The target was a coiled coil domain-containing protein from Betaproteobacteria, possibly a single domain of a longer chain. Its binding site was a helical surface where acidic and basic side chains surrounded a few hydrophobic ones, and the binder was a 122-residue nanobody. No experiment stood behind the structures or binding outcomes described here; all were predictions.

Target sequence: MSKHDDYTQAMKRQLDDLNEKMNALDAKAAEAKAEARDAYKAEVAKMRHQYKLAQTQFDKLKAAGEESWDKTVAEMDKIRDAFVHSFSYFKSQI

Starting nanobody: QVQLVESGGGSAQPGGSLRLSCAVSGSISDILSVGWFRQAPGKQRELVARIYTLSDSTNYADSVKGRFTISRDNGWNTVYLQSNSLKPEDSAVYYCNVQYWDSEDVDLYDYWGQGTQVTVSS

Modelled complex:
């Protein structure tokens, strides 16, 4: 029980931190010159899509029973990794 | 700072085994995962196996499933790759990798060892 709660709390914190930073970068991208603005919108849209996938998997994690926990966590780790890599890429572009 | 030292590489015959070790220094609370990658001459570096510190979940490349096992000691001081049923295709430099989460920057950093050679005779 506490291992599941510890993982869930840590993952929630990571996703909340990423969402907060994503919103700040989105605001900075809106101030970009017109020629770069469309490219930044596309990258923000990709990050928001990956964040939505992560939220969906996180909801499954919260609802997971003991038998499905290991599979659900393994998928959560992969989805979080994909989101973080996309975030790091966009951050490096601006 | 994270420092990684690989060991256990060497030569093997087809069907043989090698056990690779990665000594990891650093705070476990900041490490998301420890993994093994490999790179053969002229090929791209590829994931072999990864273990996540918070969950103990593992991920394997299809090419090594059932033959390779990633594990760790209780303190996460050492992460192992038990490589069984070795094939000539497994010949490569094997690298230990740590994914480090920086909560202040909200970013993921990769740390790499210097690599250890595995050679399986053909």
């Amino acid at each position: 029980m506490s291992k599941h709660d510890d993982y869930t709390q840590a993952m929630k914190r990571q996703l909340d931190d990423l969402n907060e930073k994503m919103n700040a970068l989105d605001a900075k991208a809106a101030e970009a010159k017109a020629e770069a603005r469309d490219a930044y919108k596309a990258e923000v849209a990709k990050m928001r899509h990956q964040y939505k996938l992560a939220q969906t998997q996180f909801d499954k994690l919260k609802a997971a029973g003991e038998e499905s926990w290991d599979k659900t966590v393994a998928e959560m780790d992969k989805i979080r990794d994909a989101f973080v890599h996309s975030f790091s890429y966009f951050k490096s572009q601006i | 700072q994270v420092q990684l030292v690989e060991s256990g590489g060497g030569s093997a015959q087809p069907g043989g085994s090698l056990r690779l070790s990665c000594a990891v220094s650093g705070s476990i609370s900041d490490i998301l995962s420890v993994g093994w990658f490999r790179q053969a001459p002229g090929k791209q570096r590829e994931l072999v196996a990864r273990i996540y510190t918070l969950s103990d979940s593992t991920n394997y490349a299809d090419s090594v499933k059932g033959r390779f096992t990633i594990s760790r000691d209780n303190g996460w001081n050492t992460v192992y790759l038990q490589s069984n049923s070795l094939k000539p295709e497994d010949s490569a430099v094997y690298y230990c990798n740590v994914q480090y989460w920086d909560s202040e920057d909200v970013d993921l950093y990769d740390y790499w060892g210097q690599g250890t050679q595995v050679t399986v005779s053909s």

Residues are numbered sequentially along each chain, not by an antibody scheme. In the starting model, the nanobody's CDR2 loop lay against target Tyr7, Ala74, Asp77 and Asp81. Its CDR3 covered target Leu18 and Val84 and reached Asp17, Lys21, Ser88 and Lys91. Each step modified the best design so far, called the reference, which was initially the starting nanobody.

## Step 1: S57T and L108I

The binder bearing S57T and L108I was predicted to engage the target less tightly than the reference. In CDR2, Ser57 had packed against target Ala74 and hydrogen-bonded to Asp77, while Leu108 in CDR3 had rested on target Val84. The variant had no reliable pose. Both substitutions added branching next to the backbone, which may have crowded either contact.

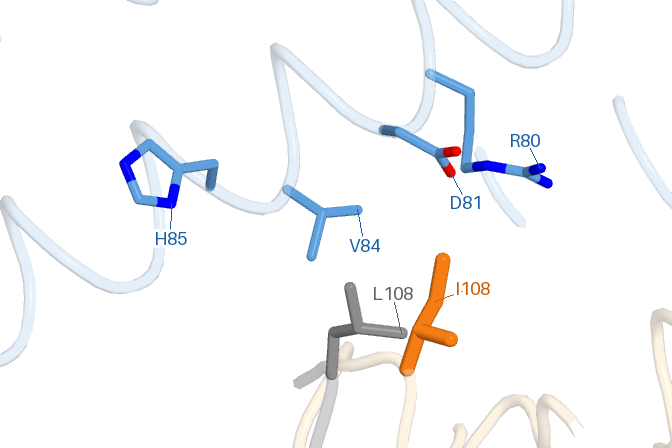
L108I is shown near Arg80, Asp81, Val84 and His85, with the old side chain gray, the new one orange and target residues blue. Here and below, any dashes link polar atoms that lie close in one sampled model; only those that persist from model to model count as bonds in the text.

## Step 2: Y52W and L54I

The variant with Y52W and L54I, both in CDR2, was set against the reference, and its predicted binding was inferior. Tyr52 had lain against target Asp77 and Asp81, hydrogen-bonding to the latter, and Leu54 had contacted target Tyr7. The variant could not be placed with confidence. The bulkier indole or the repositioned branch of isoleucine could have spoiled the fit.

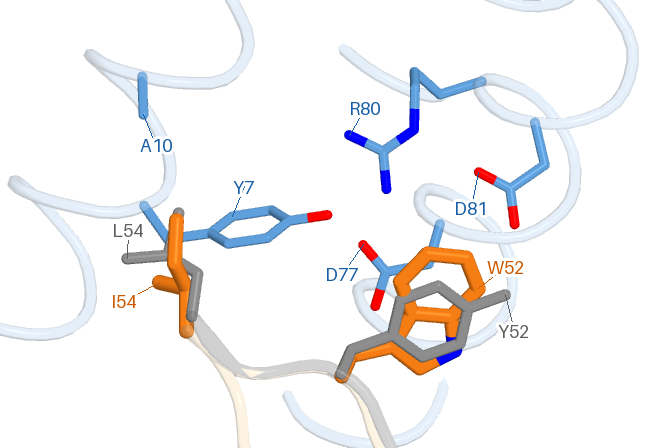
Y52W and L54I are laid onto the earlier design's pose, near target Tyr7, Asp77 and Asp81.

## Step 3: S55V

Swapping in S55V left a weaker predicted binder. Ser55 in CDR2 had touched target Tyr7 and hydrogen-bonded to Asp77, whereas the valine variant gave no dependable complex. Valine is larger and lacks a hydroxyl, so this position probably needed a small donor beside the carboxylate.

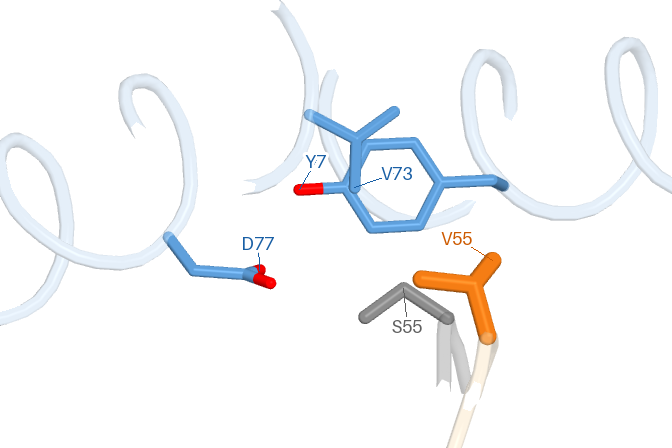
S55V is overlaid on the earlier design's pose, beside target Tyr7, Val73 and Asp77.

## Step 4: E104R

With E104R, the binder was expected to hold the target less tightly. Glu104 in CDR3 had only grazed target Lys21, yet the variant's placement became uncertain. So faint a contact explained little, though losing an acid near a lysine may have mattered.

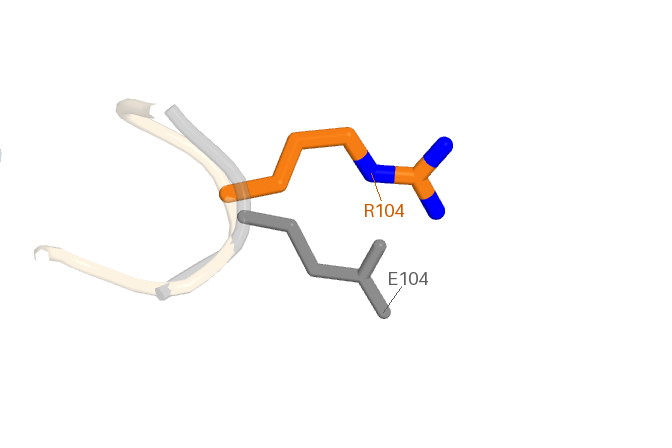
E104R is laid onto the earlier design's pose, with no target residue close enough to be drawn.

## Step 5: D107A

The D107A variant's computed binding fell below that of the reference. Asp107 in CDR3 had formed a hydrogen bond with target Ser88 and a salt bridge with Lys91. Alanine can form neither through its side chain, and no credible pose emerged, suggesting that the carboxylate anchored this end of the interface.

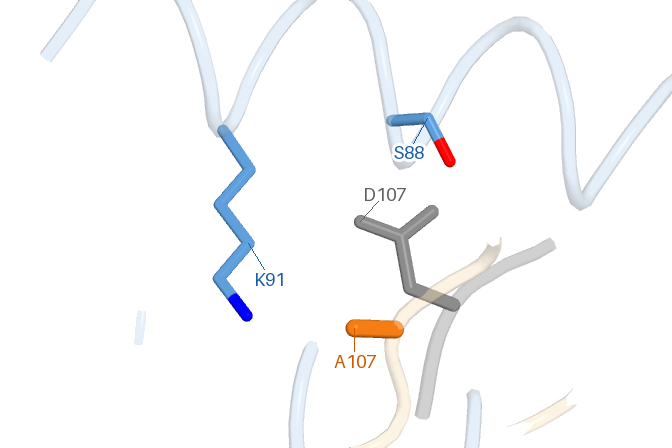
D107A is shown with target Ser88 and Lys91.

## Step 6: L54F and N59D

Introducing L54F and N59D in CDR2 weakened predicted binding. Leu54 had packed against target Tyr7, and Asn59 had just reached Lys78; the variant's binding mode was unresolved. An acid should suit a neighbouring lysine, making the rigid phenyl ring the likelier problem, but this step did not separate them.

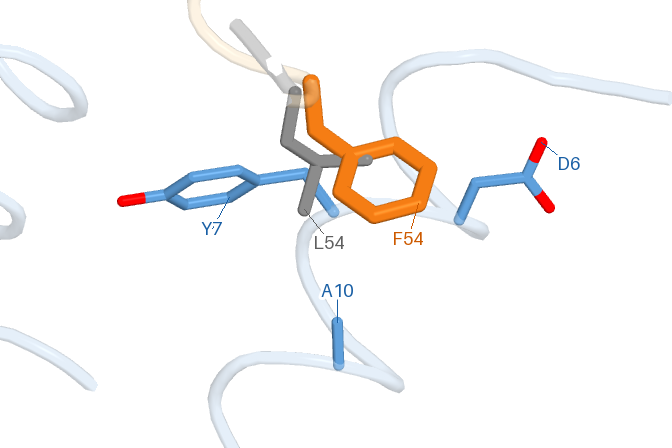
L54F is shown with target Asp6, Tyr7 and Ala10.

## Step 7: L32G

The binder bearing L32G was predicted to engage the target about as tightly as the reference. Leu32 in CDR1 had brushed target Gln14 and Arg80. Glycine made no lasting contact, while the binder's Leu54 gained packing against target Ala10. The side chain at 32 seemed dispensable here, but the substitution was not carried forward.

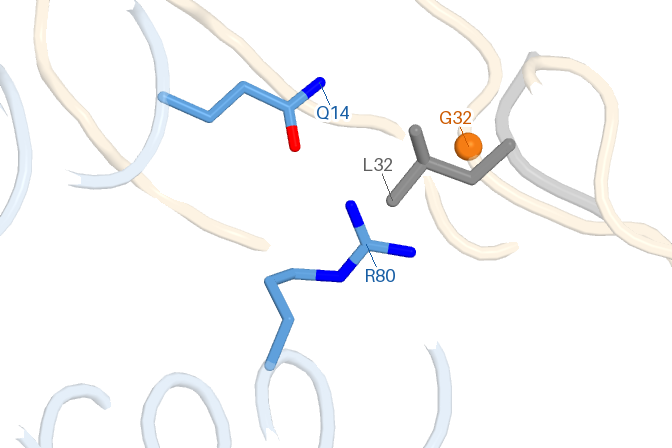
L32G is shown with target Gln14 and Arg80.

## Step 8: N59G and E104Y

Pairing N59G with E104Y gave predicted binding inferior to the reference. Asn59 and Glu104 had made marginal contact with target Lys78 and Lys21, respectively, and the variant could not be reliably positioned. Removing the acid at 104, as in step 4, may have contributed, as may a CDR2 loosened by glycine.

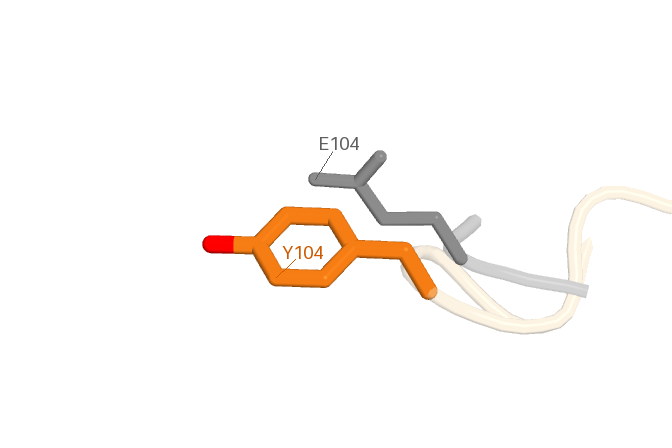
E104Y is shown without any target residue near enough to appear.

## Step 9: L54M

Swapping in L54M made a stronger predicted binder, which became the reference. Methionine packed against target Tyr7 just as leucine had, so the contacts alone did not explain the gain. Its flexible, unbranched chain may have fitted the ring better, consistent with the setbacks of the variants containing isoleucine or phenylalanine.

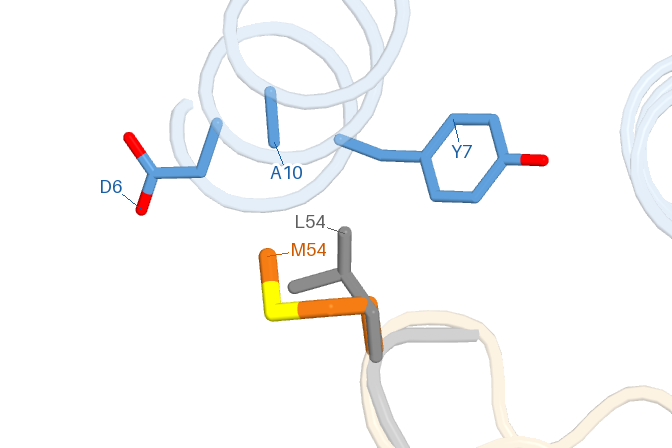
L54M is shown beside target Asp6, Tyr7 and Ala10.

## Step 10: L32V and Y52L

The binder bearing L32V and Y52L was predicted to engage the target far less tightly. In the new reference, Leu32 packed against target Arg80, and Tyr52 retained its Asp77 and Asp81 contacts, including the hydrogen bond. The variant yielded no trustworthy complex. Since position 32 had tolerated glycine, losing the tyrosine was the more plausible cause.

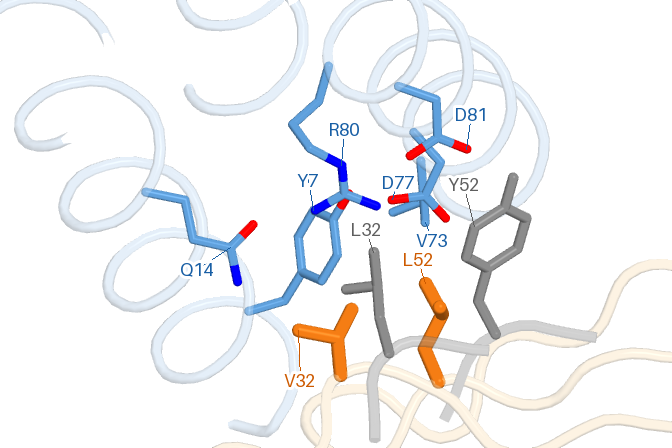
Y52L and L32V are shown with target residues including Gln14, Asp77, Arg80 and Asp81.

## Step 11: N59D and Q99E

Set against the reference, the variant with N59D and Q99E showed far superior predicted binding and replaced it. Asp59 packed against target Lys78 as asparagine had, now with a complementary charge. In CDR3, Gln99 had only skimmed target Asp81 and His85; Glu99 hydrogen-bonded to His85, despite sitting near the like charge of Asp81.

Elsewhere, the backbone of binder Asp105 regained its starting hydrogen bond to target Lys91, Asp107 packed against that lysine, and Leu108 reached His85. Tyr52 lost its hydrogen bond to Asp81. CDR3 appeared better seated, although neither substitution could be credited alone.

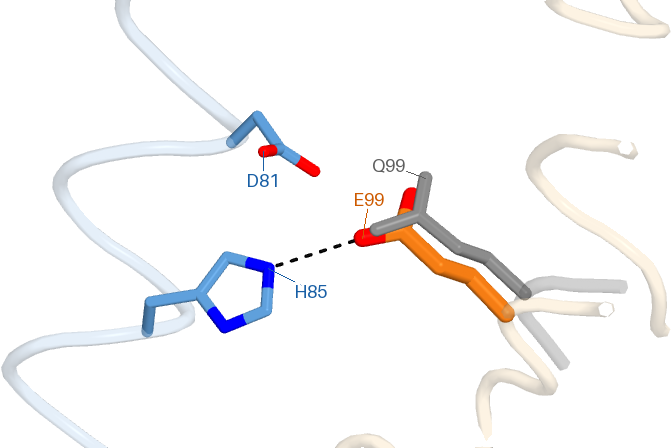
Q99E is shown with target Asp81 and His85.

## Step 12: W101F and V106I

Swapping W101F and V106I into CDR3 left a weaker predicted binder. Phe101 kept the tryptophan's contacts with target Gln14, Leu18 and Val84. Ile106 still met target Leu18 and Lys21 but exchanged Asp17 for Phe87. The binder's Asp107 lost its hydrogen bond to Ser88 and its packing against Lys91, suggesting that the altered side-chain sizes had shifted the loop.

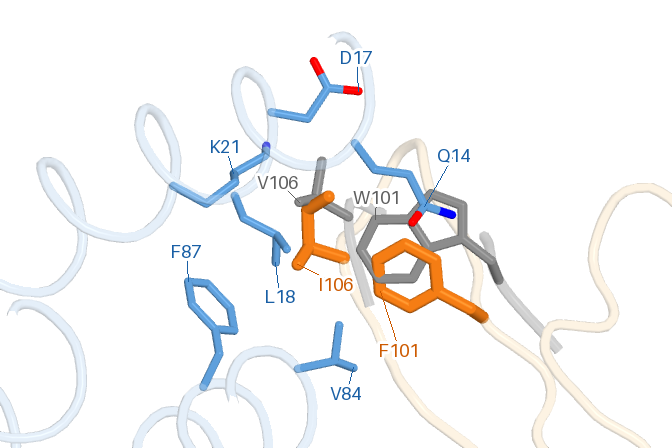
V106I and W101F are shown among target Gln14, Asp17, Leu18, Lys21, Val84 and Phe87.

## Step 13: S55N and V106I

With S55N and V106I, the binder was expected to engage the target far less tightly. Ser55 had contacted target Tyr7 and Asp77, and Val106 had met Asp17, Leu18 and Lys21; the variant had no settled pose. Ile106 had allowed a pose in step 12, so suspicion fell on asparagine, a hydrogen-bond donor but perhaps too large.

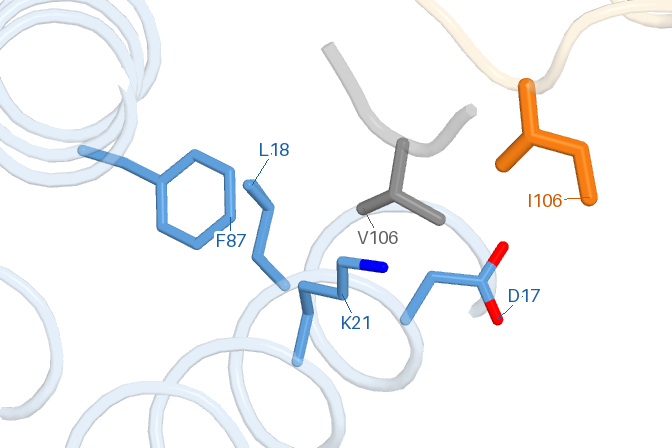
V106I is overlaid on the earlier design's pose, near target Asp17, Leu18, Lys21 and Phe87.

## Step 14: S55Y and S57K

The S55Y and S57K variant was far inferior to the reference in predicted binding. Both serines had hydrogen-bonded to target Asp77 while lying against Tyr7 and Ala74, respectively. No convincing arrangement was found without them. Although lysine complements aspartate in charge, these long side chains probably could not fit so close to the helix.

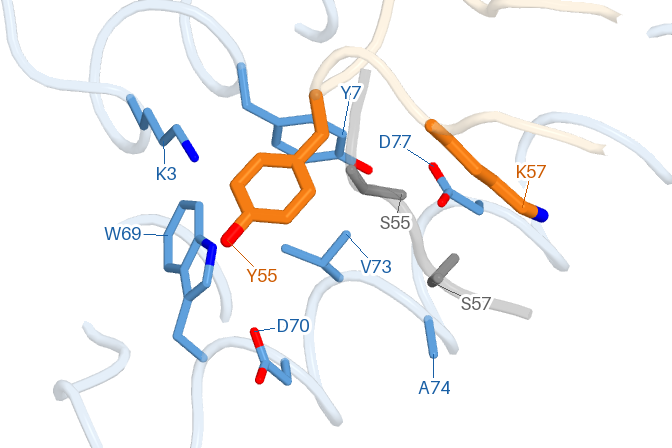
S55Y and S57K are shown with target residues including Tyr7, Val73, Ala74 and Asp77.

## Step 15: Y52T and L108G

Introducing Y52T and L108G made a much weaker predicted binder. Tyr52 had packed against target Asp77, and Leu108 against Val84 and His85; the variant's pose was uncertain. Both loops presumably lost packing surface. Tyr52 already lacked its hydrogen bond in this reference, so any cost at that position more likely came from losing the ring.

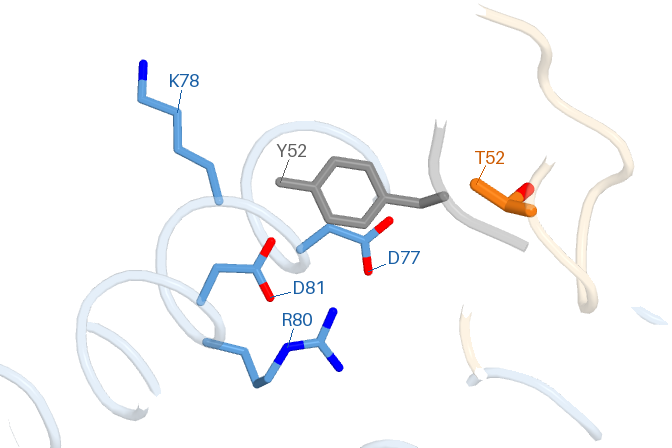
Y52T is shown with target Asp77, Lys78, Arg80 and Asp81.

## Step 16: T53V and D110E

The binder bearing T53V and D110E was predicted to engage the target more tightly and became the reference. Neither threonine nor valine at CDR2 position 53 made a stable target contact, and Glu110 in CDR3 only grazed target His85, as aspartate had. The contacts did not account for the improvement.

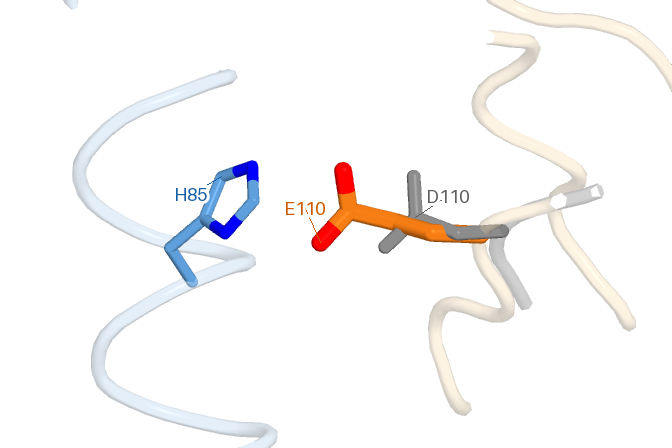
D110E is shown near target His85.

## The resulting design

The best design came from step 16 and carried T53V, L54M, N59D, Q99E and D110E. Its modelled interface was confident, and its predicted binding was far better than at the start.

Final nanobody: QVQLVESGGGSAQPGGSLRLSCAVSGSISDILSVGWFRQAPGKQRELVARIYVMSDSTDYADSVKGRFTISRDNGWNTVYLQSNSLKPEDSAVYYCNVEYWDSEDVDLYEYWGQGTQVTVSS

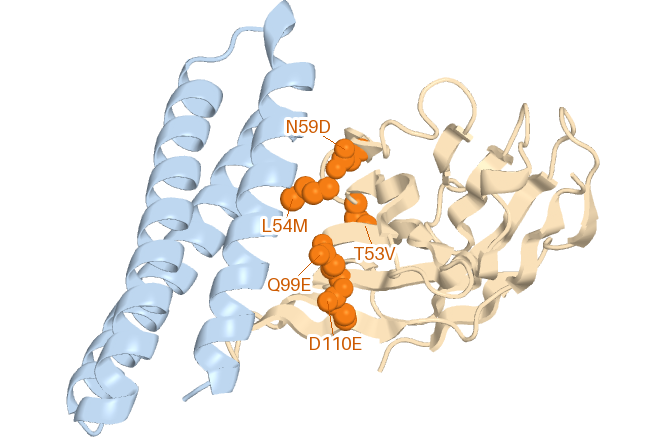
The final complex is shown with the target pale blue, the binder pale orange and side chains that differ from the start as orange spheres.

## What the target wanted

In CDR2, the predictions favored small hydroxyl side chains at 55 and 57 to hydrogen-bond with target Asp77, tyrosine at 52 against Asp77 and Asp81, and flexible methionine at 54 against Tyr7. In CDR3, they favored keeping Trp101, Val106 and Leu108 over the hydrophobic patch of target Leu18, Val84 and Phe87, with Asp107 holding Ser88 and Lys91. Acids at binder positions 59 and 99, facing target Lys78 and His85, were favored as a pair, while Val53 and Glu110 helped together for unclear reasons.

The predictions argued against enlarging either serine, replacing Tyr52, resizing the CDR3 hydrophobic side chains, or removing the acids at 104 and 107. These warnings were firmest for positions 55, 104 and 107, where substitutions were tested singly; the others rested on paired changes.